# Fitting a nanobody to the helices and loop of an M41 peptidase

How does a small binder grip a surface that is part charged, part greasy and part bare backbone? Charges want partners, nonpolar groups want cover, and backbone atoms give up water readily only when another hydrogen bond takes its place. This site on a Streptomyces peptidase of family M41 presents all three, across several helices and a loop.

The target sequence: MSLRSTAEHEAAHAVVARHYRVPVHEVWVDPRTLAGRTECAKTSLQQTAVILAAGDLWCRELSALPYEDRACSDLRRFERDHGFQQLWHVEREARRILTQHREAVLGFAARLVREQHIVLTRSRAA

The starting nanobody (VHH): QVQLVESGGALVQPGGSLRLSCAASGFSFSLYNVRWYRQAPGKEREWVAGMTYIDGITSYEDSVKGRFTISRDDARNTVYLQMNSLKPEDTAVYYCNVYLGRNYWGQGTQVTVSS

Here is the predicted structure of the unmutated complex.
């Protein structure tokens, strides 16, 4: 896992949230631990699931960077905690949105690598 | 049945070149990202290169940039790793990888760079 890979993971979450007009409050990556986080406003169960799937799906299918299949992915934690089981439909939707907004993911990821912590107010123009 | 088969590993002298192949069956490389990894004795498997299926974007680990090139031949359902300017540090078993609901790996092909 690299800082860029983490940044793309988090940027994917943020871009899908923005697609749904769900406010993104902050996004960060930590170059020491390679951890990251995207904090969004609450929204419907379906939109939440698609937002959560976005990070892993991007890294797995839409990025050339290394991919690690983590045992406790964002979506799997959500499924465990909320009983959501429509994974196929959720990933299909995330793939559609992320493919449409590929340049936005890469651009935000590049910014995130440079700044490491971005605090947003309500919405963010691309 | 999903299968990956690597080939082309050999013993070469420093500065030499090799082309590795990864032939796939049970799925099409045109629909999935492919990655190359390598594992030296006593070390963890490390990522070397990757290519996206949608638009063929490539990325490389820093120590191989400019020396290695990943490419794909959809008609043969085969992915290649062209390795130039080989160094003893490149000695490893090389694996191709795809993710289709889980990680699939080939058996690996041995590359040895030695005088």
């Amino acid at each position: 896992m690299s800082l860029r890979s983490t940044a793309e993971h988090e940027a994917a979450h943020a871009v899908v949230a923005r697609h749904y007009r769900v406010p993104v409050h902050e996004v960060w990556v930590d170059p020491r631990t390679l951890a990251g986080r995207t904090e969004c406003a609450k929204t419907s169960l379906q939109q939440t699931a698609v937002i959560l799937a976005a990070g892993d799906l991007w890294c797995r299918e839409l990025s050339a960077l290394p991919y690690e299949d983590r045992a406790c992915s964002d979506l799997r934690r959500f499924e465990r905690d909320h009983g959501f089981q429509q994974l196929w439909h959720v990933e299909r939707e995330a793939r559609r949105i992320l493919t449409q907004h590929r340049e936005a993911v890469l651009g935000f990821a590049a910014r995130l690598v440079r700044e490491q912590h971005i605090v947003l107010t309500r919405s963010r123009a691309a | 049945q999903v299968q990956l088969v690597e080939s082309g590993g050999a013993l070469v002298q420093p500065g030499g070149s090799l082309r590795l192949s990864c032939a796939a069956s049970g799925f099409s490389f045109s629909l999935y990202n492919v990655r190359w990894y390598r594992q030296a004795p006593g070390k963890e498997r490390e990522w070397v290169a990757g290519m996206t299926y949608i638009d063929g974007i490539t990325s490389y680990e820093d120590s191989v940039k400019g020396r290695f090139t990943i490419s794909r031949d959809d008609a043969r359902n085969t992915v290649y790793l062209q390795m130039n300017s080989l160094k003893p540090e490149d000695t490893a078993v090389y694996y191709c990888n795809v993710y289709l609901g889980r990680n699939y790996w080939g058996q690996g092909t041995q590359v040895t760079v030695s005088s």

All structures and outcomes here come from a prediction model and may not reflect real binding. Numbering runs sequentially along each chain rather than following an antibody scheme. Swaps are always in the nanobody, and each mutant is compared with the working design, the best so far.

## CDR2 and the target's charged side chains

What does S59R do? In the starting design, this small CDR2 serine rests against target A64.

Result: The swap is predicted to be advantageous and enters the working design. The arginine forms a salt bridge with target E8, hydrogen bonds to the S63 backbone and lies against L65. These gains probably outweigh the like charge of nearby target R4 and some backbone bonds lost by nanobody N33 and R35.

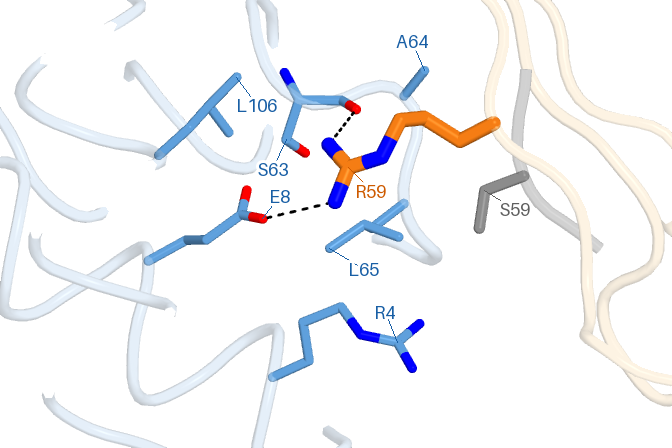
S59R near target R4, E8, S63 and L65, with the old side chain gray, the new one orange and the target blue. Each close-up shows one of several predicted models, with close polar atoms joined by dashes; the text goes by what most predictions agree on, which may be fewer bonds.

How does D55Y fare? The CDR2 aspartate makes a salt bridge with target R102.

Result: The mutant is far less likely to bind, by the model, which cannot place it reliably. Losing the charge pair is a plausible part of the cause.

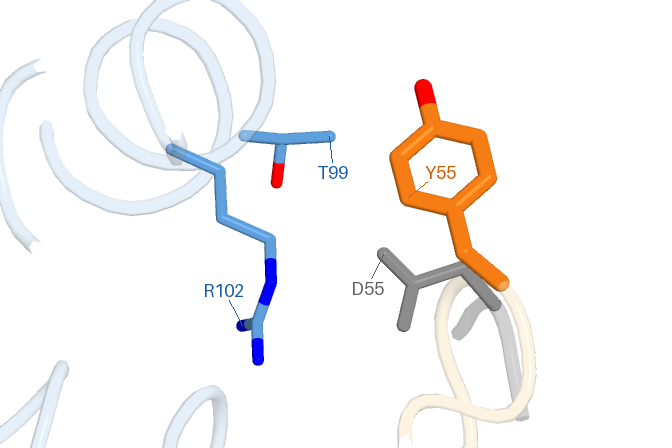
D55Y beside target T99 and R102.

What about I57F? This CDR2 isoleucine also leans on target R102.

Result: The model rates the mutant far more likely to bind, so F57 is kept. The ring touches target R102 and reaches L106, although nanobody R35 loses its bond to the C59 backbone. A broad aromatic face probably covers the long arginine better than isoleucine does.

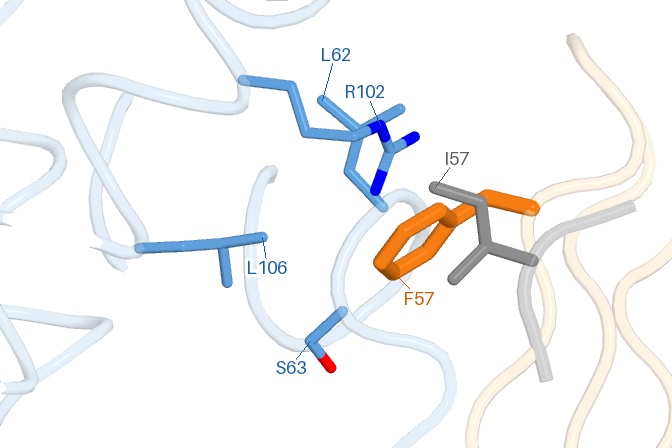
I57F among target L62, S63, R102 and L106.

## The surface from target C59 to D69

What happens with Y99D? The CDR3 tyrosine lies against target R60, Y67 and D69, and hydrogen bonds to D69.

Result: The swap is predicted to be tolerated, with no real change, and is not adopted. The aspartate finds no lasting partner, and nanobody N33 and Y53 lose contacts around target R60 and E61. The contacts do not explain why this costs so little.

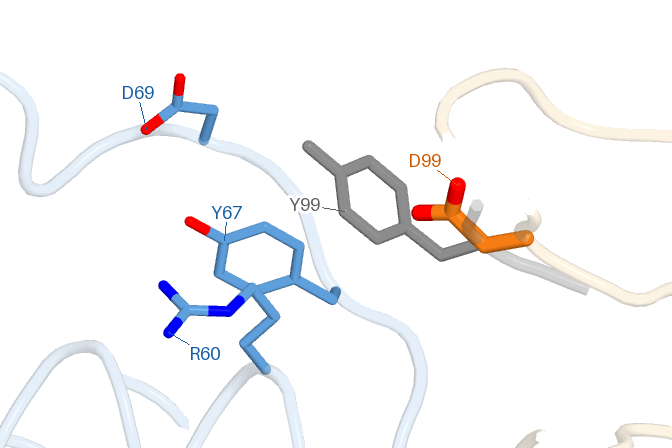
Y99D with target R60, Y67 and D69.

How does the interface respond to G50W? The CDR2 glycine only grazes target A64.

Result: The prediction is severely damaging, and no dependable complex emerges. There is probably too little room for tryptophan this close to the target loop.

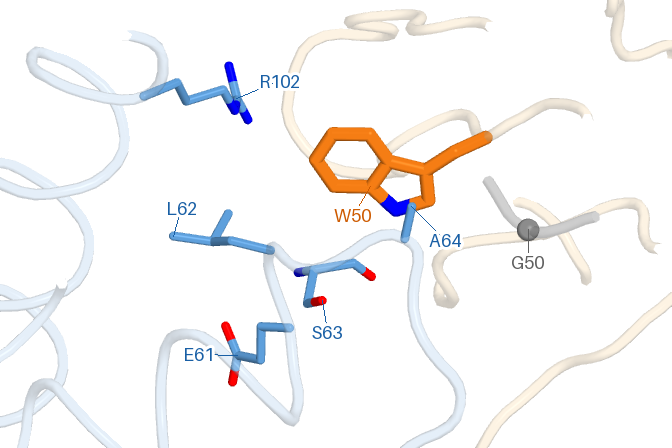
G50W beside target E61, L62, S63 and A64.

What comes of N33T+Y53F+Y99W? N33 in CDR1 bonds to the backbone of target R60 and E61, Y53 in CDR2 bonds to E61, and both rest against that glutamate. Y99 has the contacts described above.

Result: Together the swaps are predicted to be advantageous, and all three join the working design. T33 keeps the E61 backbone bond, F53 touches E61 without bonding, and W99 covers target R60, Y67 and D69. Nanobody R35 regains bonds to the C59 and R60 backbone. That may explain the gain, but no single swap can be credited.

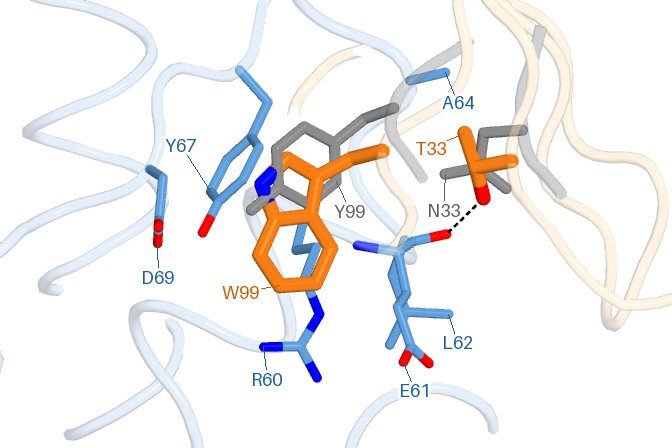
Y99W and N33T near target R60, E61, Y67 and D69.

What does R35V change? This CDR1 arginine hydrogen bonds to the backbone of target C59, R60 and L65, and also rests against L65.

Result: By the model, binding becomes far less likely. Valine touches only target P66, and nanobody T33 loosens against E61. A short hydrocarbon cannot donate hydrogen bonds, so the backbone carbonyls presumably lose their partner.

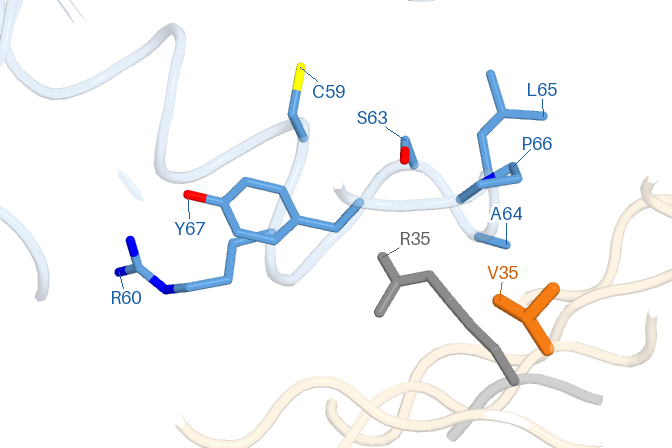
R35V with target C59, R60, L65 and P66.

## Across the CDR loops

Does M51I make a difference? The CDR2 methionine just brushes target A64.

Result: It is predicted to be tolerated, without gain, so M51 stays. Isoleucine makes the same faint contact, suggesting that this side chain contributes little to the interface.

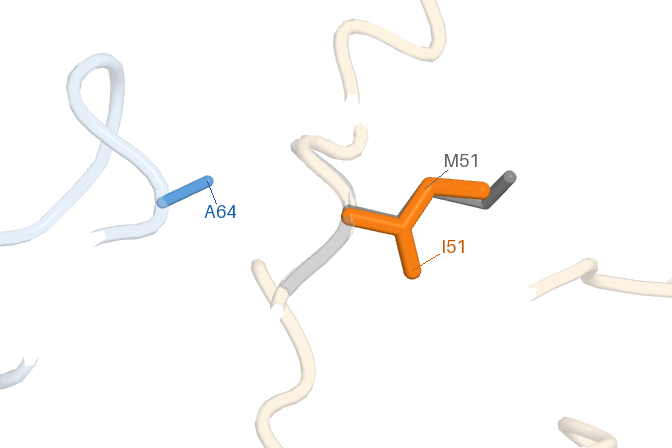
M51I near target A64.

And F29L? This CDR1 phenylalanine has no consistent contact with the target.

Result: Predicted binding is essentially unchanged, and the swap is left out. Leucine also stays clear of the target, which probably explains the indifference.

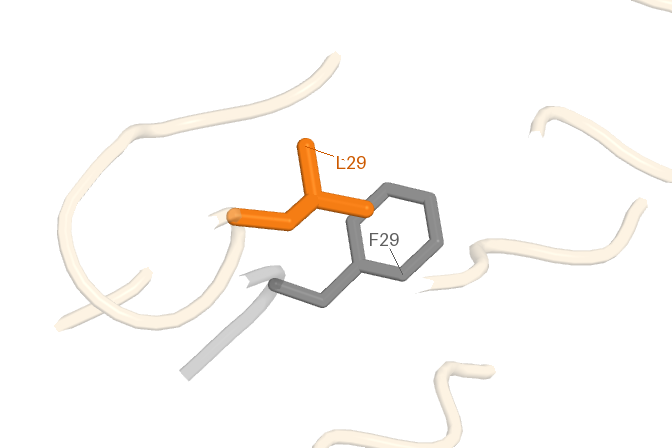
F29L, with no target residue close enough to draw.

How does G50S+F57Y+G101M compare? G50 grazes target A64, F57 now rests on target R102 alone, and G101 in CDR3 skims target D69.

Result: The combination is predicted to be damaging and is dropped, even though it adds contacts. S50 bonds to the target A64 backbone, Y57 touches A64 and R102, and M101 reaches target F84. Meanwhile nanobody W47 loses its own A64 backbone bond, and R35 no longer rests on target L65. The new contacts may displace better ones, though the responsible swap is unclear.

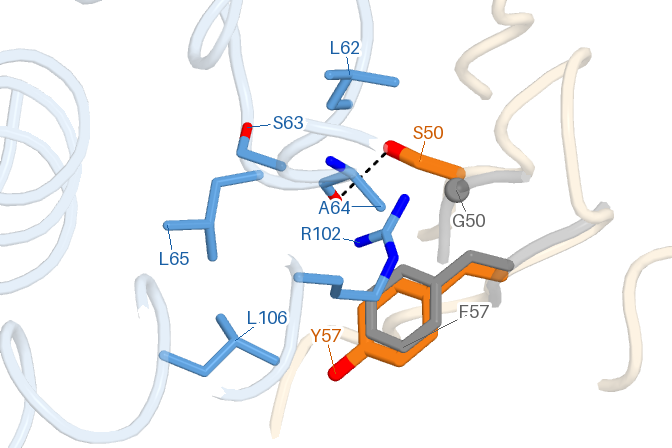
F57Y and G50S around target A64, L65 and R102.

What follows from F57R+R59F+W99Y? F57 sits on target R102, R59 pairs with target E8 and contacts S63 to L65, and W99 covers target R60, Y67 and D69.

Result: This mutant is much less likely to bind, by the model, and has no trustworthy placement. It removes the E8 charge pair and puts a positive charge near target R102. Either could hurt, but the effects cannot be separated.

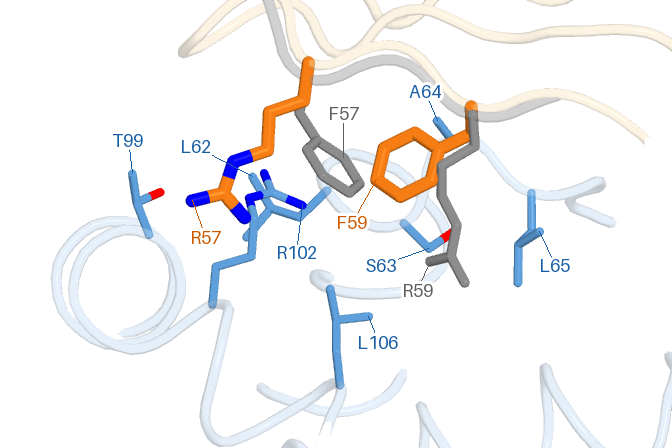
R59F and F57R overlaid on the working design's pose, near target S63, A64, L65 and R102.

What is the effect of L31R? The CDR1 leucine makes no regular contact with the target.

Result: The added charge is predicted to be tolerated but brings no benefit, so L31 remains. Arginine finds no partner either, and probably stays in solvent.

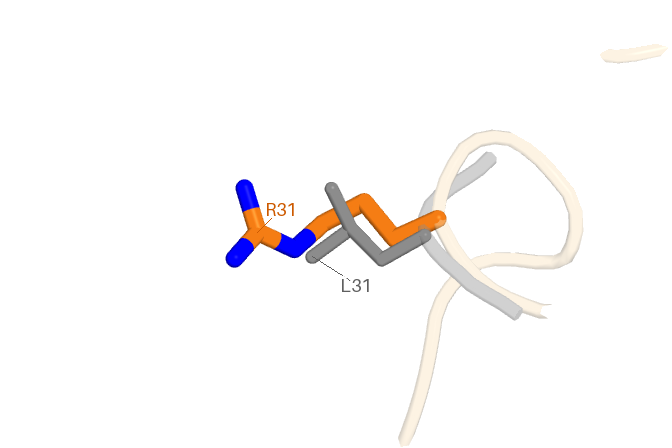
L31R, with no target residue within drawing range.

## Around target R102 and E8

What does D55A do? The aspartate is still paired with target R102.

Result: The model finds the mutant less likely to bind, and it is set aside. Alanine makes no lasting contact. Since it adds no bulk, the loss points to the salt bridge itself, which would fit the tyrosine result too.

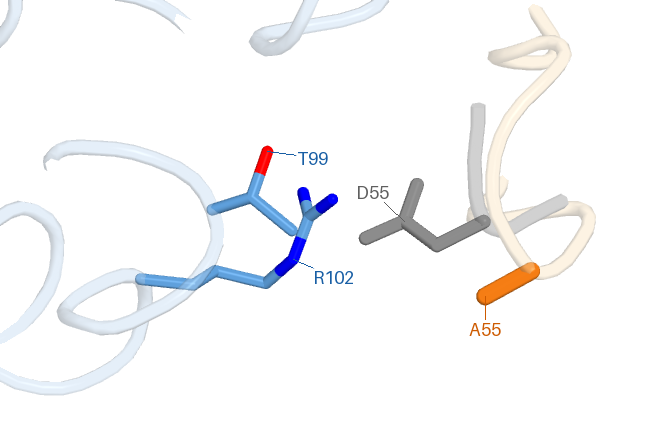
D55A beside target T99 and R102.

How does T33P+F57W+G101E turn out? T33 bonds to the target E61 backbone, F57 leans on target R102, and G101 lightly touches target D69.

Result: The set is predicted to be damaging and is not kept. W57 spreads over target S63, R102 and L106, but P33 touches E61 without the hydrogen bond, and E101 finds no partner. Nanobody Y37 also loses target P66. Proline's lack of a donor may matter, as may an acid near target D69, but neither is isolated.

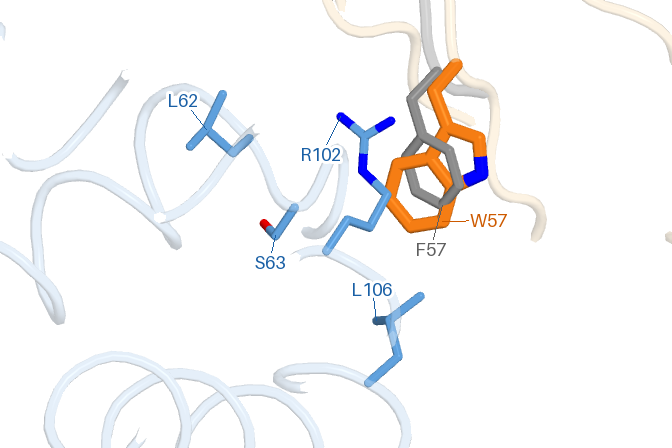
F57W among target L62, S63, R102 and L106.

What happens with R59S, a return to the original serine? The arginine pairs with target E8, bonds to the S63 backbone and lies along A64 and L65.

Result: The reversal is predicted to be highly damaging, leaving the model unable to settle on a complex. Serine is presumably too short to replace those interactions. The starting design did dock with serine, so the later swaps may have increased the reliance on R59.

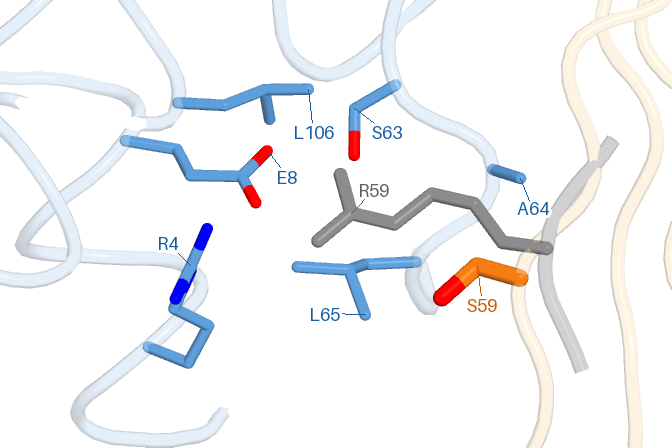
R59S with target R4, E8, S63 and L65.

What about I54N+D55W+F57E, all in CDR2? I54 rests on target R95, while D55 and F57 share target R102.

Result: Binding is far less likely, by the model, and the mutant is discarded. E57 takes over the R102 salt bridge, W55 touches target W58, L62, T99 and R102, and N54 only skims L62 and T99. Nanobody Y37 and W47 lose contacts with the target loop as others shift. A relocated salt bridge apparently cannot make up for the combined changes.

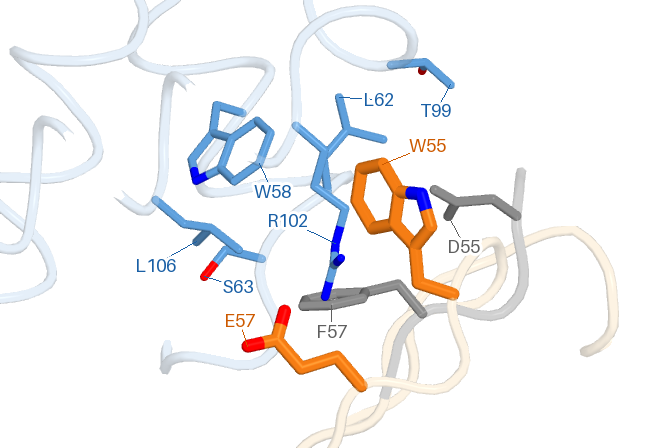
F57E and D55W near target W58, L62, T99 and R102.

## The target's backbone from C59 to Y67

How does R35I+G50D+N103D fare? R35 bonds to the backbone of target C59, R60 and L65. G50 brushes target A64, and N103 in CDR3 brushes target Y67.

Result: The trio is predicted to be very damaging, with no reliable docking. Losing R35 could be enough, given the valine result, though the new acids may contribute.

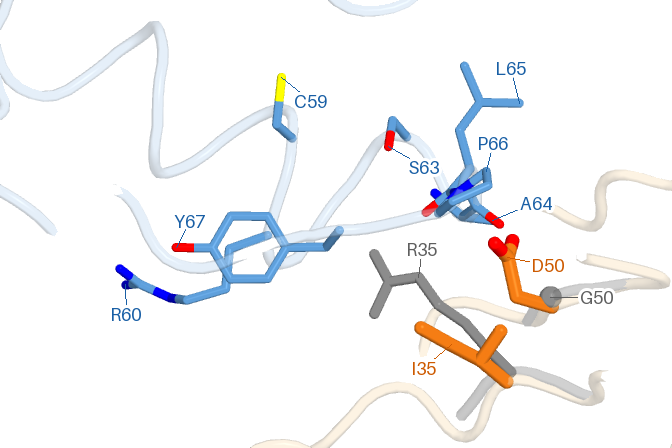
R35I and G50D overlaid on the working design's pose, near target C59, R60, A64 and L65.

What does R35S do? It puts a small polar side chain in place of that same backbone-bonding arginine.

Result: The mutant is less likely to bind, by the model, so R35 stays. Serine makes no sustained contact, and nanobody T33 and W47 lose interactions with target E61 and A64, although F57 picks up S63. Polarity without reach seems insufficient. The contacts do not show why serine costs less than valine.

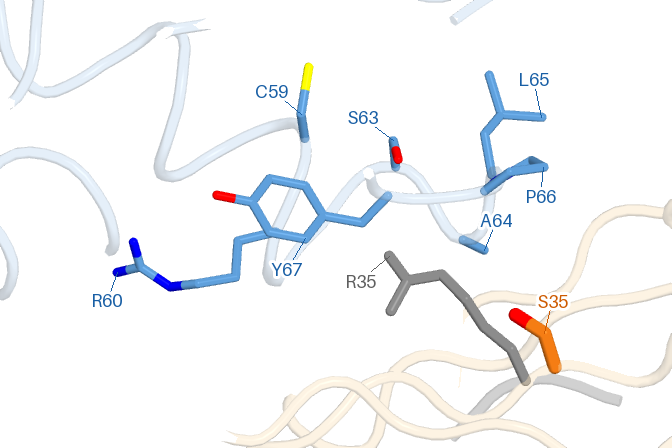
R35S with target C59, R60, L65 and P66.

## What this target wants

The best design carries N33T+Y53F+I57F+S59R+Y99W. By the model, it is far more likely to bind than the start, and its interface is predicted with confidence.

Its sequence: QVQLVESGGALVQPGGSLRLSCAASGFSFSLYTVRWYRQAPGKEREWVAGMTFIDGFTRYEDSVKGRFTISRDDARNTVYLQMNSLKPEDTAVYYCNVWLGRNYWGQGTQVTVSS

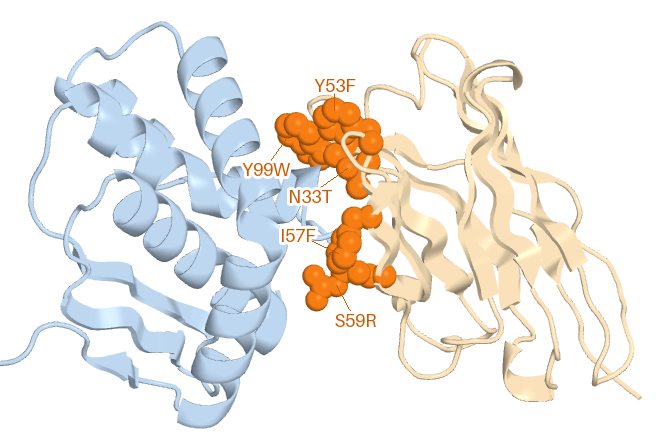
The final complex, with the target pale blue, the nanobody pale orange and the changed side chains as orange spheres.

The predictions favor long, positive hydrogen bond donors at nanobody positions 35 and 59. R35 reaches the backbone of target C59, R60 and L65, while R59 joins target E8 to the S63 backbone. At target R102, they favor an acid at position 55 alongside phenylalanine at 57.

Around that core, framework Y37 and W47 rest against the target loop, and T52 and I54 add cover. T33, F53 and W99 are favored as a group, although position 99 also tolerates aspartate. Positions 29, 31 and 51 are indifferent to the swaps tried.

The predictions argue against shortening either arginine, removing the acid at 55, or placing bulk at 50, where glycine remains the safest choice. Extra contacts are no guarantee either: the mutants that add them while giving up established backbone bonds and loop contacts are often predicted to lose more than they gain.